How does a small protein grip a surface that is part charge and part grease? The site in question, on a zinc finger CHC2-type domain-containing protein from Eubacteriales, sets loops rich in aspartate and glutamate beside helices and strands that expose nonpolar side chains. Covering nonpolar groups is generally favorable, but a carboxylate that gives up its water needs something in return.

The target sequence: MEASKVIRKVHMDCPLCDKKHDVEERKRLASITIKGDKVDYEEHFFYCINADEEEREFETGAMANENLLNARNAYRVLHGLLTSEY

The binder is a nanobody, numbered sequentially along its chain, and it starts as: QVQLVESGGGLVQPGGSLRLSCAASGFTFSRFYMIWVRQAPGKGPEWIAHIHDDFILYRDDSTKGRFTISRDNAKNTLYLQMTSLKPEDTALYYCARAVGLSKPSRYRGPGTQVTVSS

The predicted pose of the binder on its target:
Amino acid sequence: MEASKVIRKVHMDCPLCDKKHDVEERKRLASITIKGDKVDYEEHFFYCINADEEEREFETGAMANENLLNARNAYRVLHGLLTSEY
Amino acid sequence: QVQLVESGGGLVQPGGSLRLSCAASGFTFSRFYMIWVRQAPGKGPEWIAHIHDDFILYRDDSTKGRFTISRDNAKNTLYLQMTSLKPEDTALYYCARAVGLSKPSRYRGPGTQVTVSS
Repeated sequence: MEASKVIRKVHMDCPLCDKKHDVEERKRLASITIKGDKVDYEEHFFYCINADEEEREFETGAMANENLLNARNAYRVLHGLLTSEY
Repeated sequence: QVQLVESGGGLVQPGGSLRLSCAASGFTFSRFYMIWVRQAPGKGPEWIAHIHDDFILYRDDSTKGRFTISRDNAKNTLYLQMTSLKPEDTALYYCARAVGLSKPSRYRGPGTQVTVSS
């Protein structure tokens, strides 16, 4: 179950609804597959309550880079832990 | 209404090159993070790269030196230049408006098939 938590509200020009408003910054535990392994990591995203209910999430460039680094670091920890046990 | 249409796929020999295009309409293309995703038969989707303005993210090193993502905002077009193609690159390639690493956008194209076979 992918529950998310609101971290803060950011007043910004929102690309989903094309209005400047308070956009929620949220986080959740997410999963992605890297080289065949399922990896859990902390994902940050913006949430626009004004957008189409089917797609209310977006990321800035910096946020997407942070999310990718978090996913890659989780992958490295998984493989390091597995490797260090031998 | 958001539309994304891929082109440029086809059959190519190992070591070959292809340039994929994704024509976008129905939204302000320049304001969105765009992504290339591929899906081989019987496998889950694998994102390849994201692009926003000059900010580019690649999923892993296996395609980074061989695949290059780019965009032309004046033409509302996203590109994927692929070189040194391998049989394991065979997949349906589609573009999408990025939502995040873990959640694919419903706004994606139908895809263009890339088949790498000797």

Every structure and every shift in binding described here is a computational prediction, not an experimental observation. Each round edits the best design so far and is compared with it.

Q: What does L101F, in the binder's CDR3 loop, do?

A: It is predicted to strengthen binding greatly. The starting design has no reliable placement on the target, whereas F101 settles against target residues I32, Y41, A64, N67 and L68, with its backbone hydrogen bonded to E59. A broad, flat ring probably fills this mostly nonpolar pocket better than leucine does. The edit is carried forward.

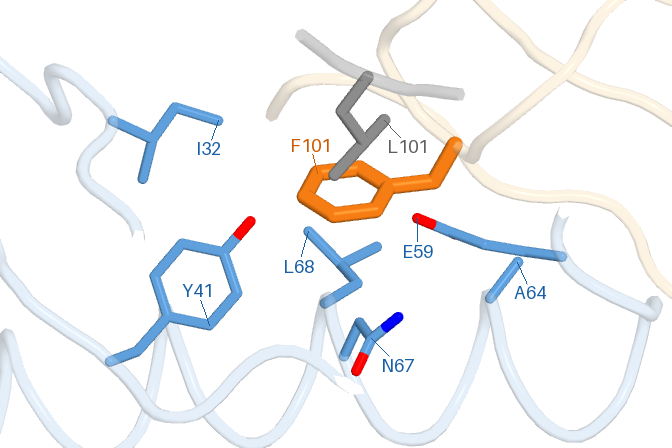
L101F among target I32, Y41, E59, A64, N67 and L68, with the old binder laid onto the new pose, the old side chain gray, the new one orange and target residues blue. In every panel, a dashed line is a polar contact in that particular model; the text counts only contacts that most of the models share.

Q: What happens with F101I and R106K, both in CDR3?

A: The pair is predicted to destabilize the complex severely. F101 had occupied the pocket and R106 had lain against target E55, but the variant cannot be placed with confidence. Isoleucine may fill the pocket poorly, as leucine seems to, although the lysine could share the blame.

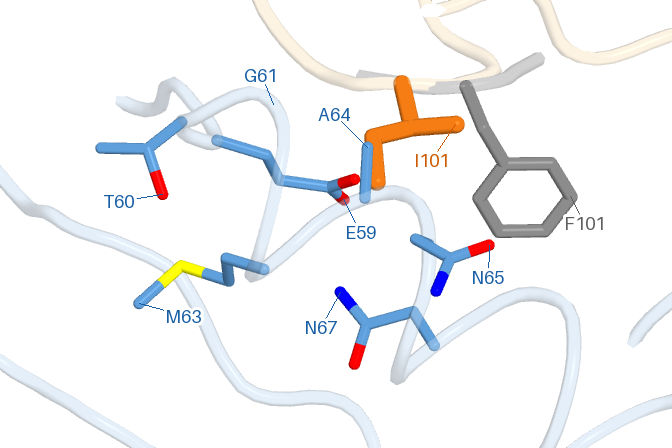
F101I laid onto the earlier design's pose, near target E59, T60, A64 and N67.

Q: How about Y33H in CDR1 with K103Y in CDR3?

A: Together they are predicted to weaken binding. Y33 had touched target E59 and T60; histidine keeps E59 and hydrogen bonds to its backbone. K103 had formed a salt bridge with target E43, while tyrosine finds no lasting partner. Losing that charge pair plausibly outweighs new contacts elsewhere, such as binder R31 against target P15.

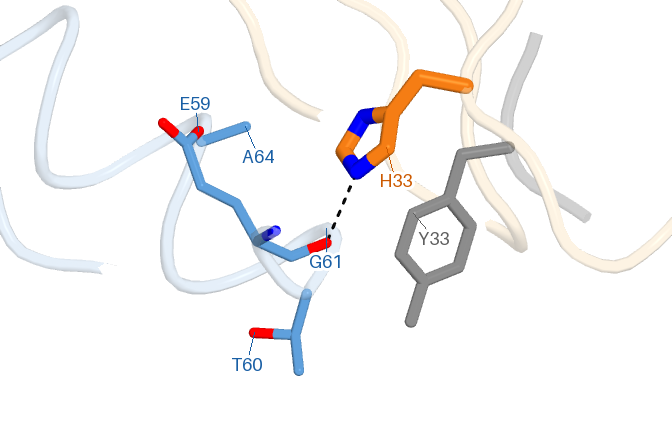
Y33H beside target E59, T60, G61 and A64.

Q: What comes of the neighboring CDR3 edits F101Y and S102Q?

A: Binding is predicted to weaken. F101 had been nestled in the pocket and S102 had only grazed target I32; afterward, the binding geometry is uncertain. Tyrosine's hydroxyl may be costly to bury, but its effect cannot be separated from that of the larger glutamine.

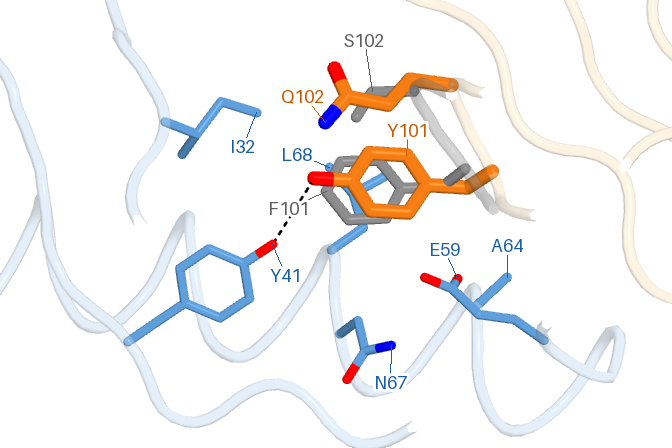
F101Y and S102Q with target I32, Y41, A64 and L68.

Q: How does S105K in CDR3 fare?

A: It is predicted to weaken binding sharply. S105 merely brushes target E55, and the lysine variant has no dependable pose. A positive charge beside a glutamate looks attractive on paper, and the contacts do not explain the loss.

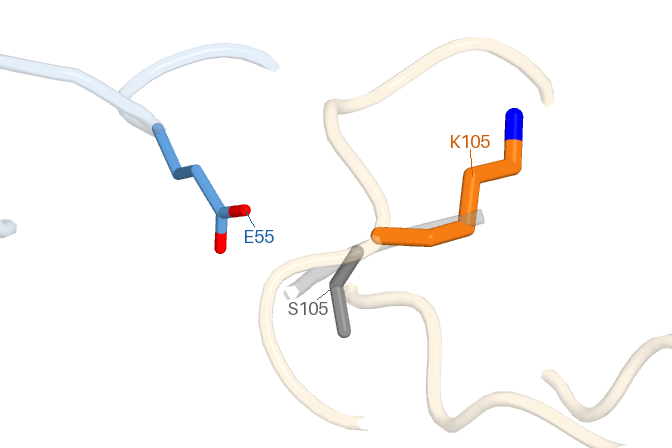
S105K laid onto the earlier design's pose, beside target E55.

Q: And Y107R, further along the same loop?

A: This edit is predicted to destabilize the complex. Tyrosine lightly touches target D52 and E55, while arginine only skims E55 and forms no salt bridge. A backbone hydrogen bond between binder V99 and target E59 also disappears, suggesting that the tyrosine helps shape the loop.

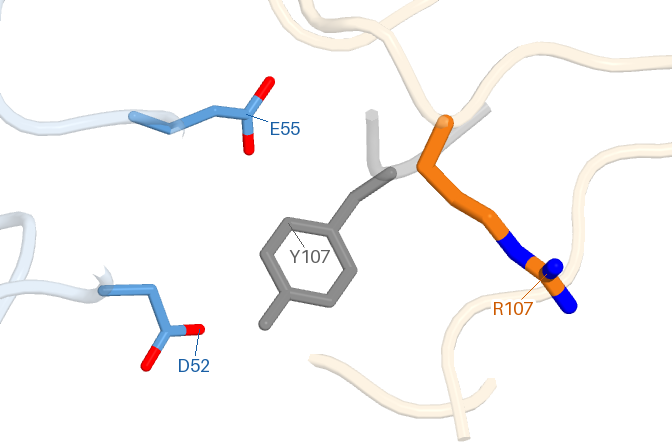
Y107R near target D52 and E55.

Q: What follows from R31S in CDR1 plus R106D in CDR3?

A: The combination is predicted to weaken binding greatly, and no convincing pose remains. R31 had formed salt bridges with target D13 and D18, which serine cannot replace. R106 had rested on target E55, where aspartate would set acid against acid. Either edit could account for the drop.

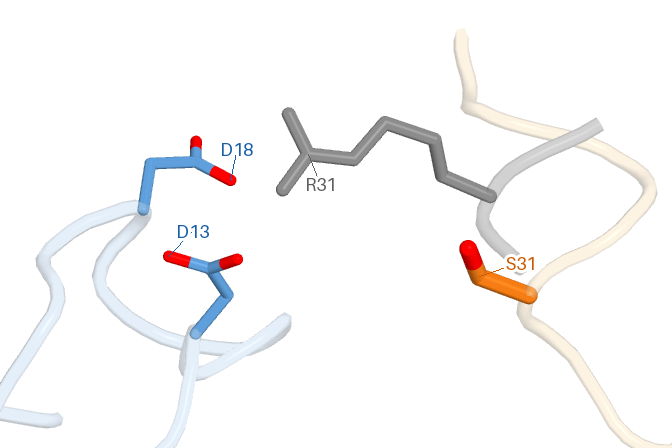
R31S with target D13 and D18.

Q: What is the effect of Y58E in CDR2?

A: It is predicted to destabilize the complex markedly. Y58 had hydrogen bonded to target R72 through its backbone, and the variant has no trustworthy placement. Glutamate offers the same backbone atoms, so that contact leaves the result unexplained.

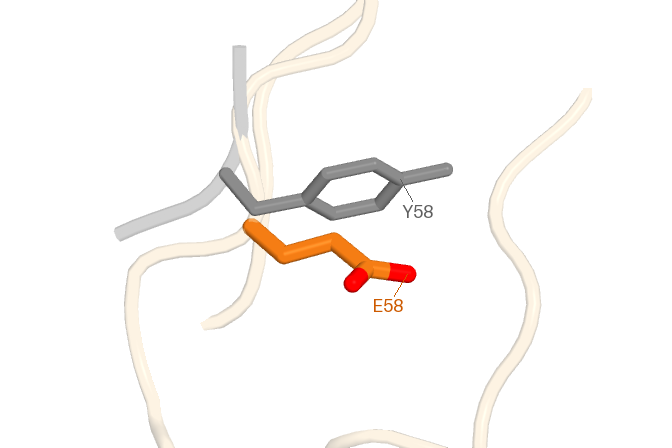
Y58E, with no target residue close enough to be drawn.

Q: What about V99K and K103R, both in CDR3?

A: These edits are predicted to strengthen binding. Position 99 trades a backbone hydrogen bond with target E59 for packing against E57. R103, like the lysine before it, pairs with target E43 while sitting near the positively charged R28. The added charge of K99 may suit the acidic loop, though neither edit is isolated here. Both join the best design so far.

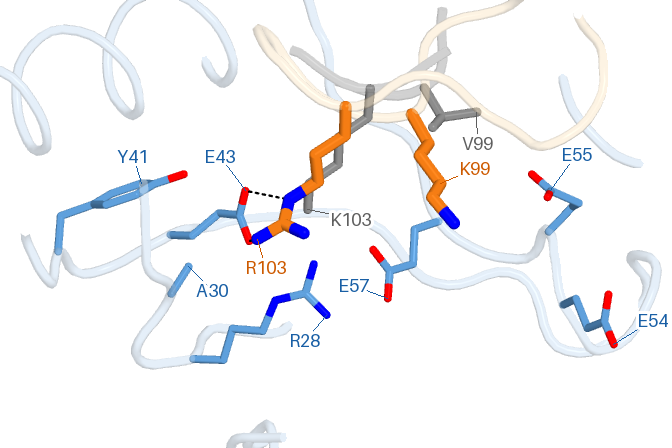
V99K and K103R among target R28, E43, E54, E55 and E57.

Q: Where do the CDR3 edits S105M and R106Q lead?

A: They are predicted to weaken binding substantially. Methionine loses serine's faint touch on target E55. R106 had a salt bridge with target D52, plus packing and a backbone hydrogen bond with E55, whereas glutamine hardly reaches E55. Other contacts rearrange, and binder R31 loses its bridge to target D13. The missing charge is a likely cause, but a larger residue at 105 may also contribute.

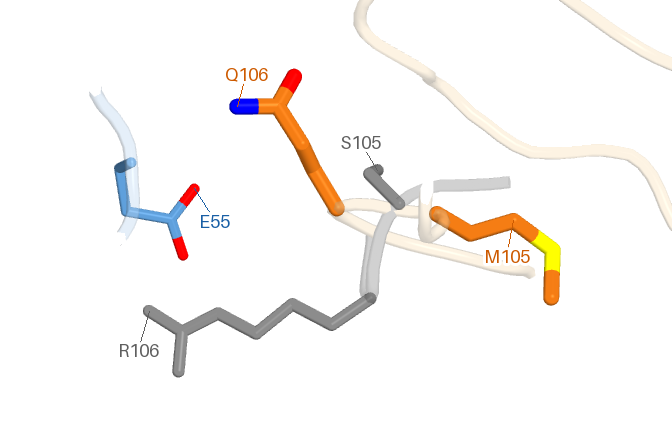
S105M and R106Q near target E55, with the old binder laid onto the new pose.

Q: What if CDR3 takes R103W and S105Y?

A: The two aromatics are predicted to destabilize the complex greatly, leaving its arrangement unresolved. Tryptophan cannot reproduce R103's salt bridge with target E43, and tyrosine adds bulk where serine just reached E55. Lost charge pairing and crowding are both reasonable suspects.

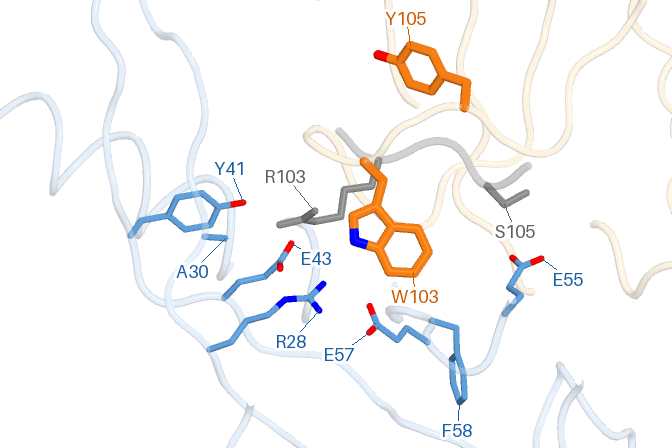
R103W and S105Y with target R28, E43, E55 and E57.

Q: What does R106W do by itself?

A: It is predicted to weaken binding. Tryptophan keeps this CDR3 position's backbone hydrogen bond to target E55 and leans on E54, while binder S105 gains a hydrogen bond to E55. The salt bridge with target D52 is gone, however, which suggests that packing does not make up for charge on this acidic loop.

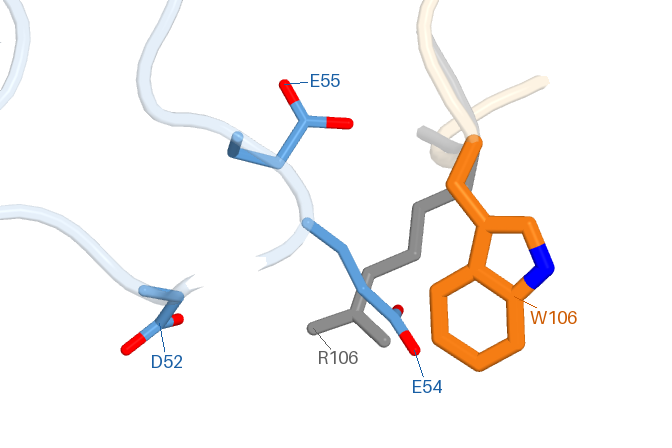
R106W beside target D52, E54 and E55.

Q: How do F101I and Y107S play out in CDR3?

A: Binding is predicted to weaken dramatically, with no clear pose for the variant. The edits remove the ring in the pocket and a tyrosine that, in the best design so far, hydrogen bonds to target D52 and rests against E55. Isoleucine again looks a poor fit, though again it is not tested alone.

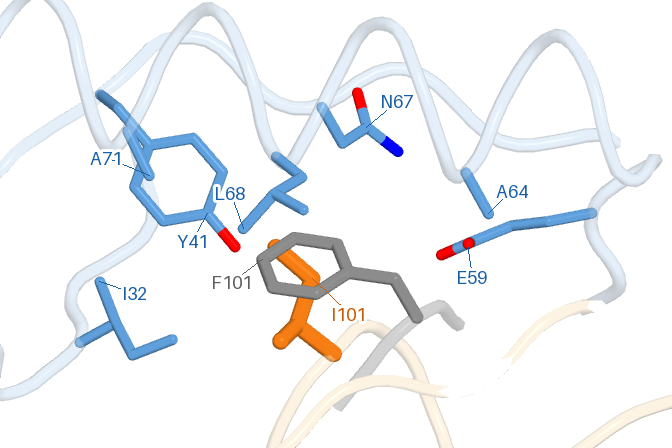
F101I among target I32, Y41, A64, N67, L68 and A71.

Q: What results from Y33G in CDR1 and F55Y in CDR2?

A: The pair is predicted to stabilize the complex greatly. Glycine gives up Y33's packing on target E59 and T60 and its hydrogen bond to the E59 backbone. Binder H52 now makes that bond and contacts T60, while binder D53 gains a hydrogen bond to the backbone of target G61. Y55 covers target G61, A62 and N65, just as phenylalanine did. Removing the ring at 33 may let CDR2 settle closer, but the credit cannot be divided. Both edits are kept.

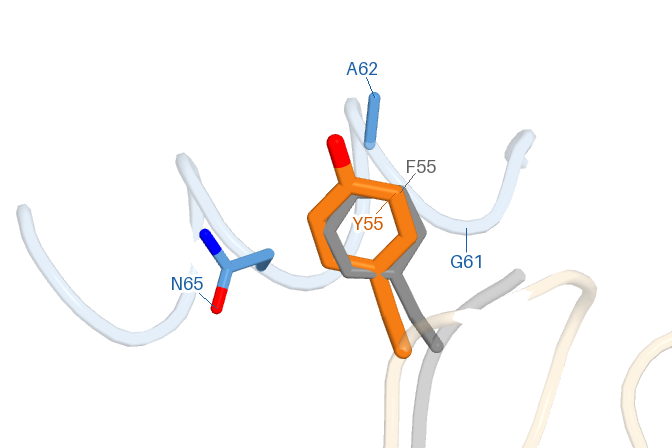
F55Y against target G61, A62 and N65.

Q: What happens when R103K returns lysine to CDR3?

A: Predicted binding is essentially unchanged. Arginine at this stage bridges to target E43 and E57, lysine only to E43, and both lie near target R28. A positive charge that reaches E43 appears sufficient. The best design so far retains R103.

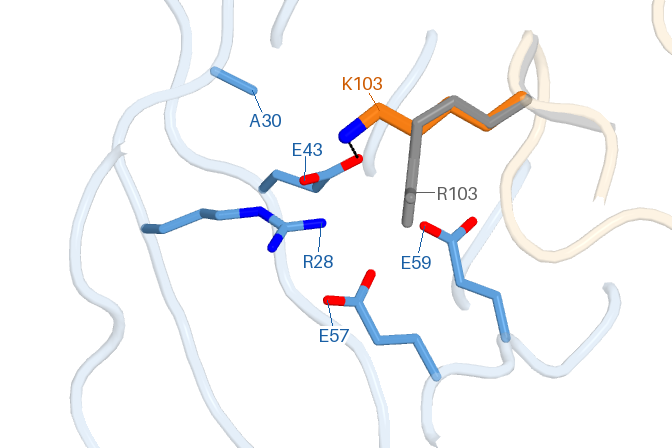
R103K with target R28, E43 and E57.

Q: And G100A, in the same loop?

A: It is predicted to leave the complex about as stable as before. Glycine grazes target E59, and alanine grazes both E43 and E59. Binder K99 picks up a hydrogen bond to the backbone of target E54, with no evident net benefit. The methyl group seems tolerated, but G100 stays.

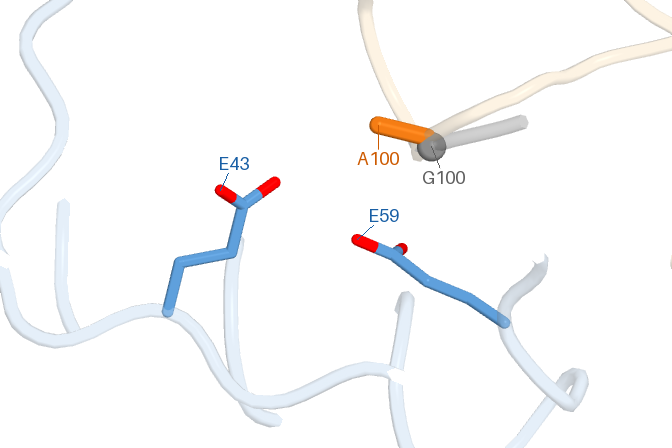
G100A near target E43 and E59.

Q: What do L57Y and Y58T do in CDR2?

A: They are predicted to weaken binding. L57 had packed against target A64, N65 and L68; tyrosine loses A64 but hydrogen bonds to N65. T58 lacks Y58's backbone bond to target R72, and binder R59 loses its own. Binder W47 parts from target L68, and binder H52 replaces D53 in bonding to target G61. The new polar contacts apparently fail to repay a looser fit along the helix, and neither edit is kept.

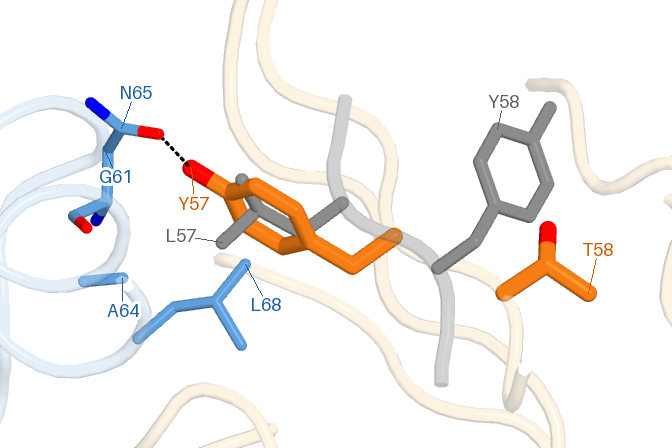
L57Y and Y58T with target G61, A64, N65 and L68.

The best design overall carries Y33G, F55Y, V99K, L101F and K103R, and is predicted to bind far more strongly than the start, with a confidently modelled interface.

Its sequence: QVQLVESGGGLVQPGGSLRLSCAASGFTFSRFGMIWVRQAPGKGPEWIAHIHDDYILYRDDSTKGRFTISRDNAKNTLYLQMTSLKPEDTALYYCARAKGFSRPSRYRGPGTQVTVSS

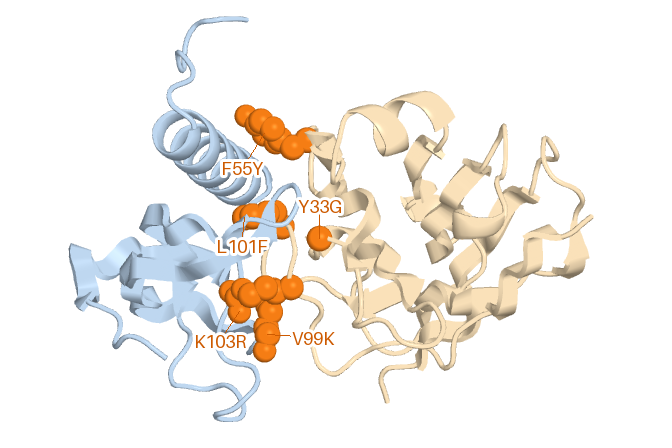
The whole final complex, with the target pale blue, the binder pale orange and side chains that differ from the start as orange spheres.

For this target, the predictions favor a phenylalanine at binder position 101, seated among target I32, Y41, A64, N67 and L68. Leucine does much worse there, and variants carrying isoleucine or tyrosine also lose ground, though always alongside another edit.

Around that anchor, they favor positive side chains with definite acidic partners: binder R31 with target D13 and D18, arginine or lysine at 103 with target E43, and R106 along the target loop holding D52, E54 and E55. Binder K99 against target E57 fits the pattern. Charge near an acid is not enough, since serine beats lysine at 105 and tyrosine beats arginine at 107.

Along the target helix, the favored binder packs with W47, Y55 and L57, while the backbones of Y58 and R59 hold target R72. Glycine at 33, introduced together with Y55, appears to leave room for binder H52 and D53 to reach the target backbone. The edits to avoid are those that remove the ring at 101, strip the positive charge from 31, 103 or 106, enlarge 105, or replace the tyrosines at 58 and 107.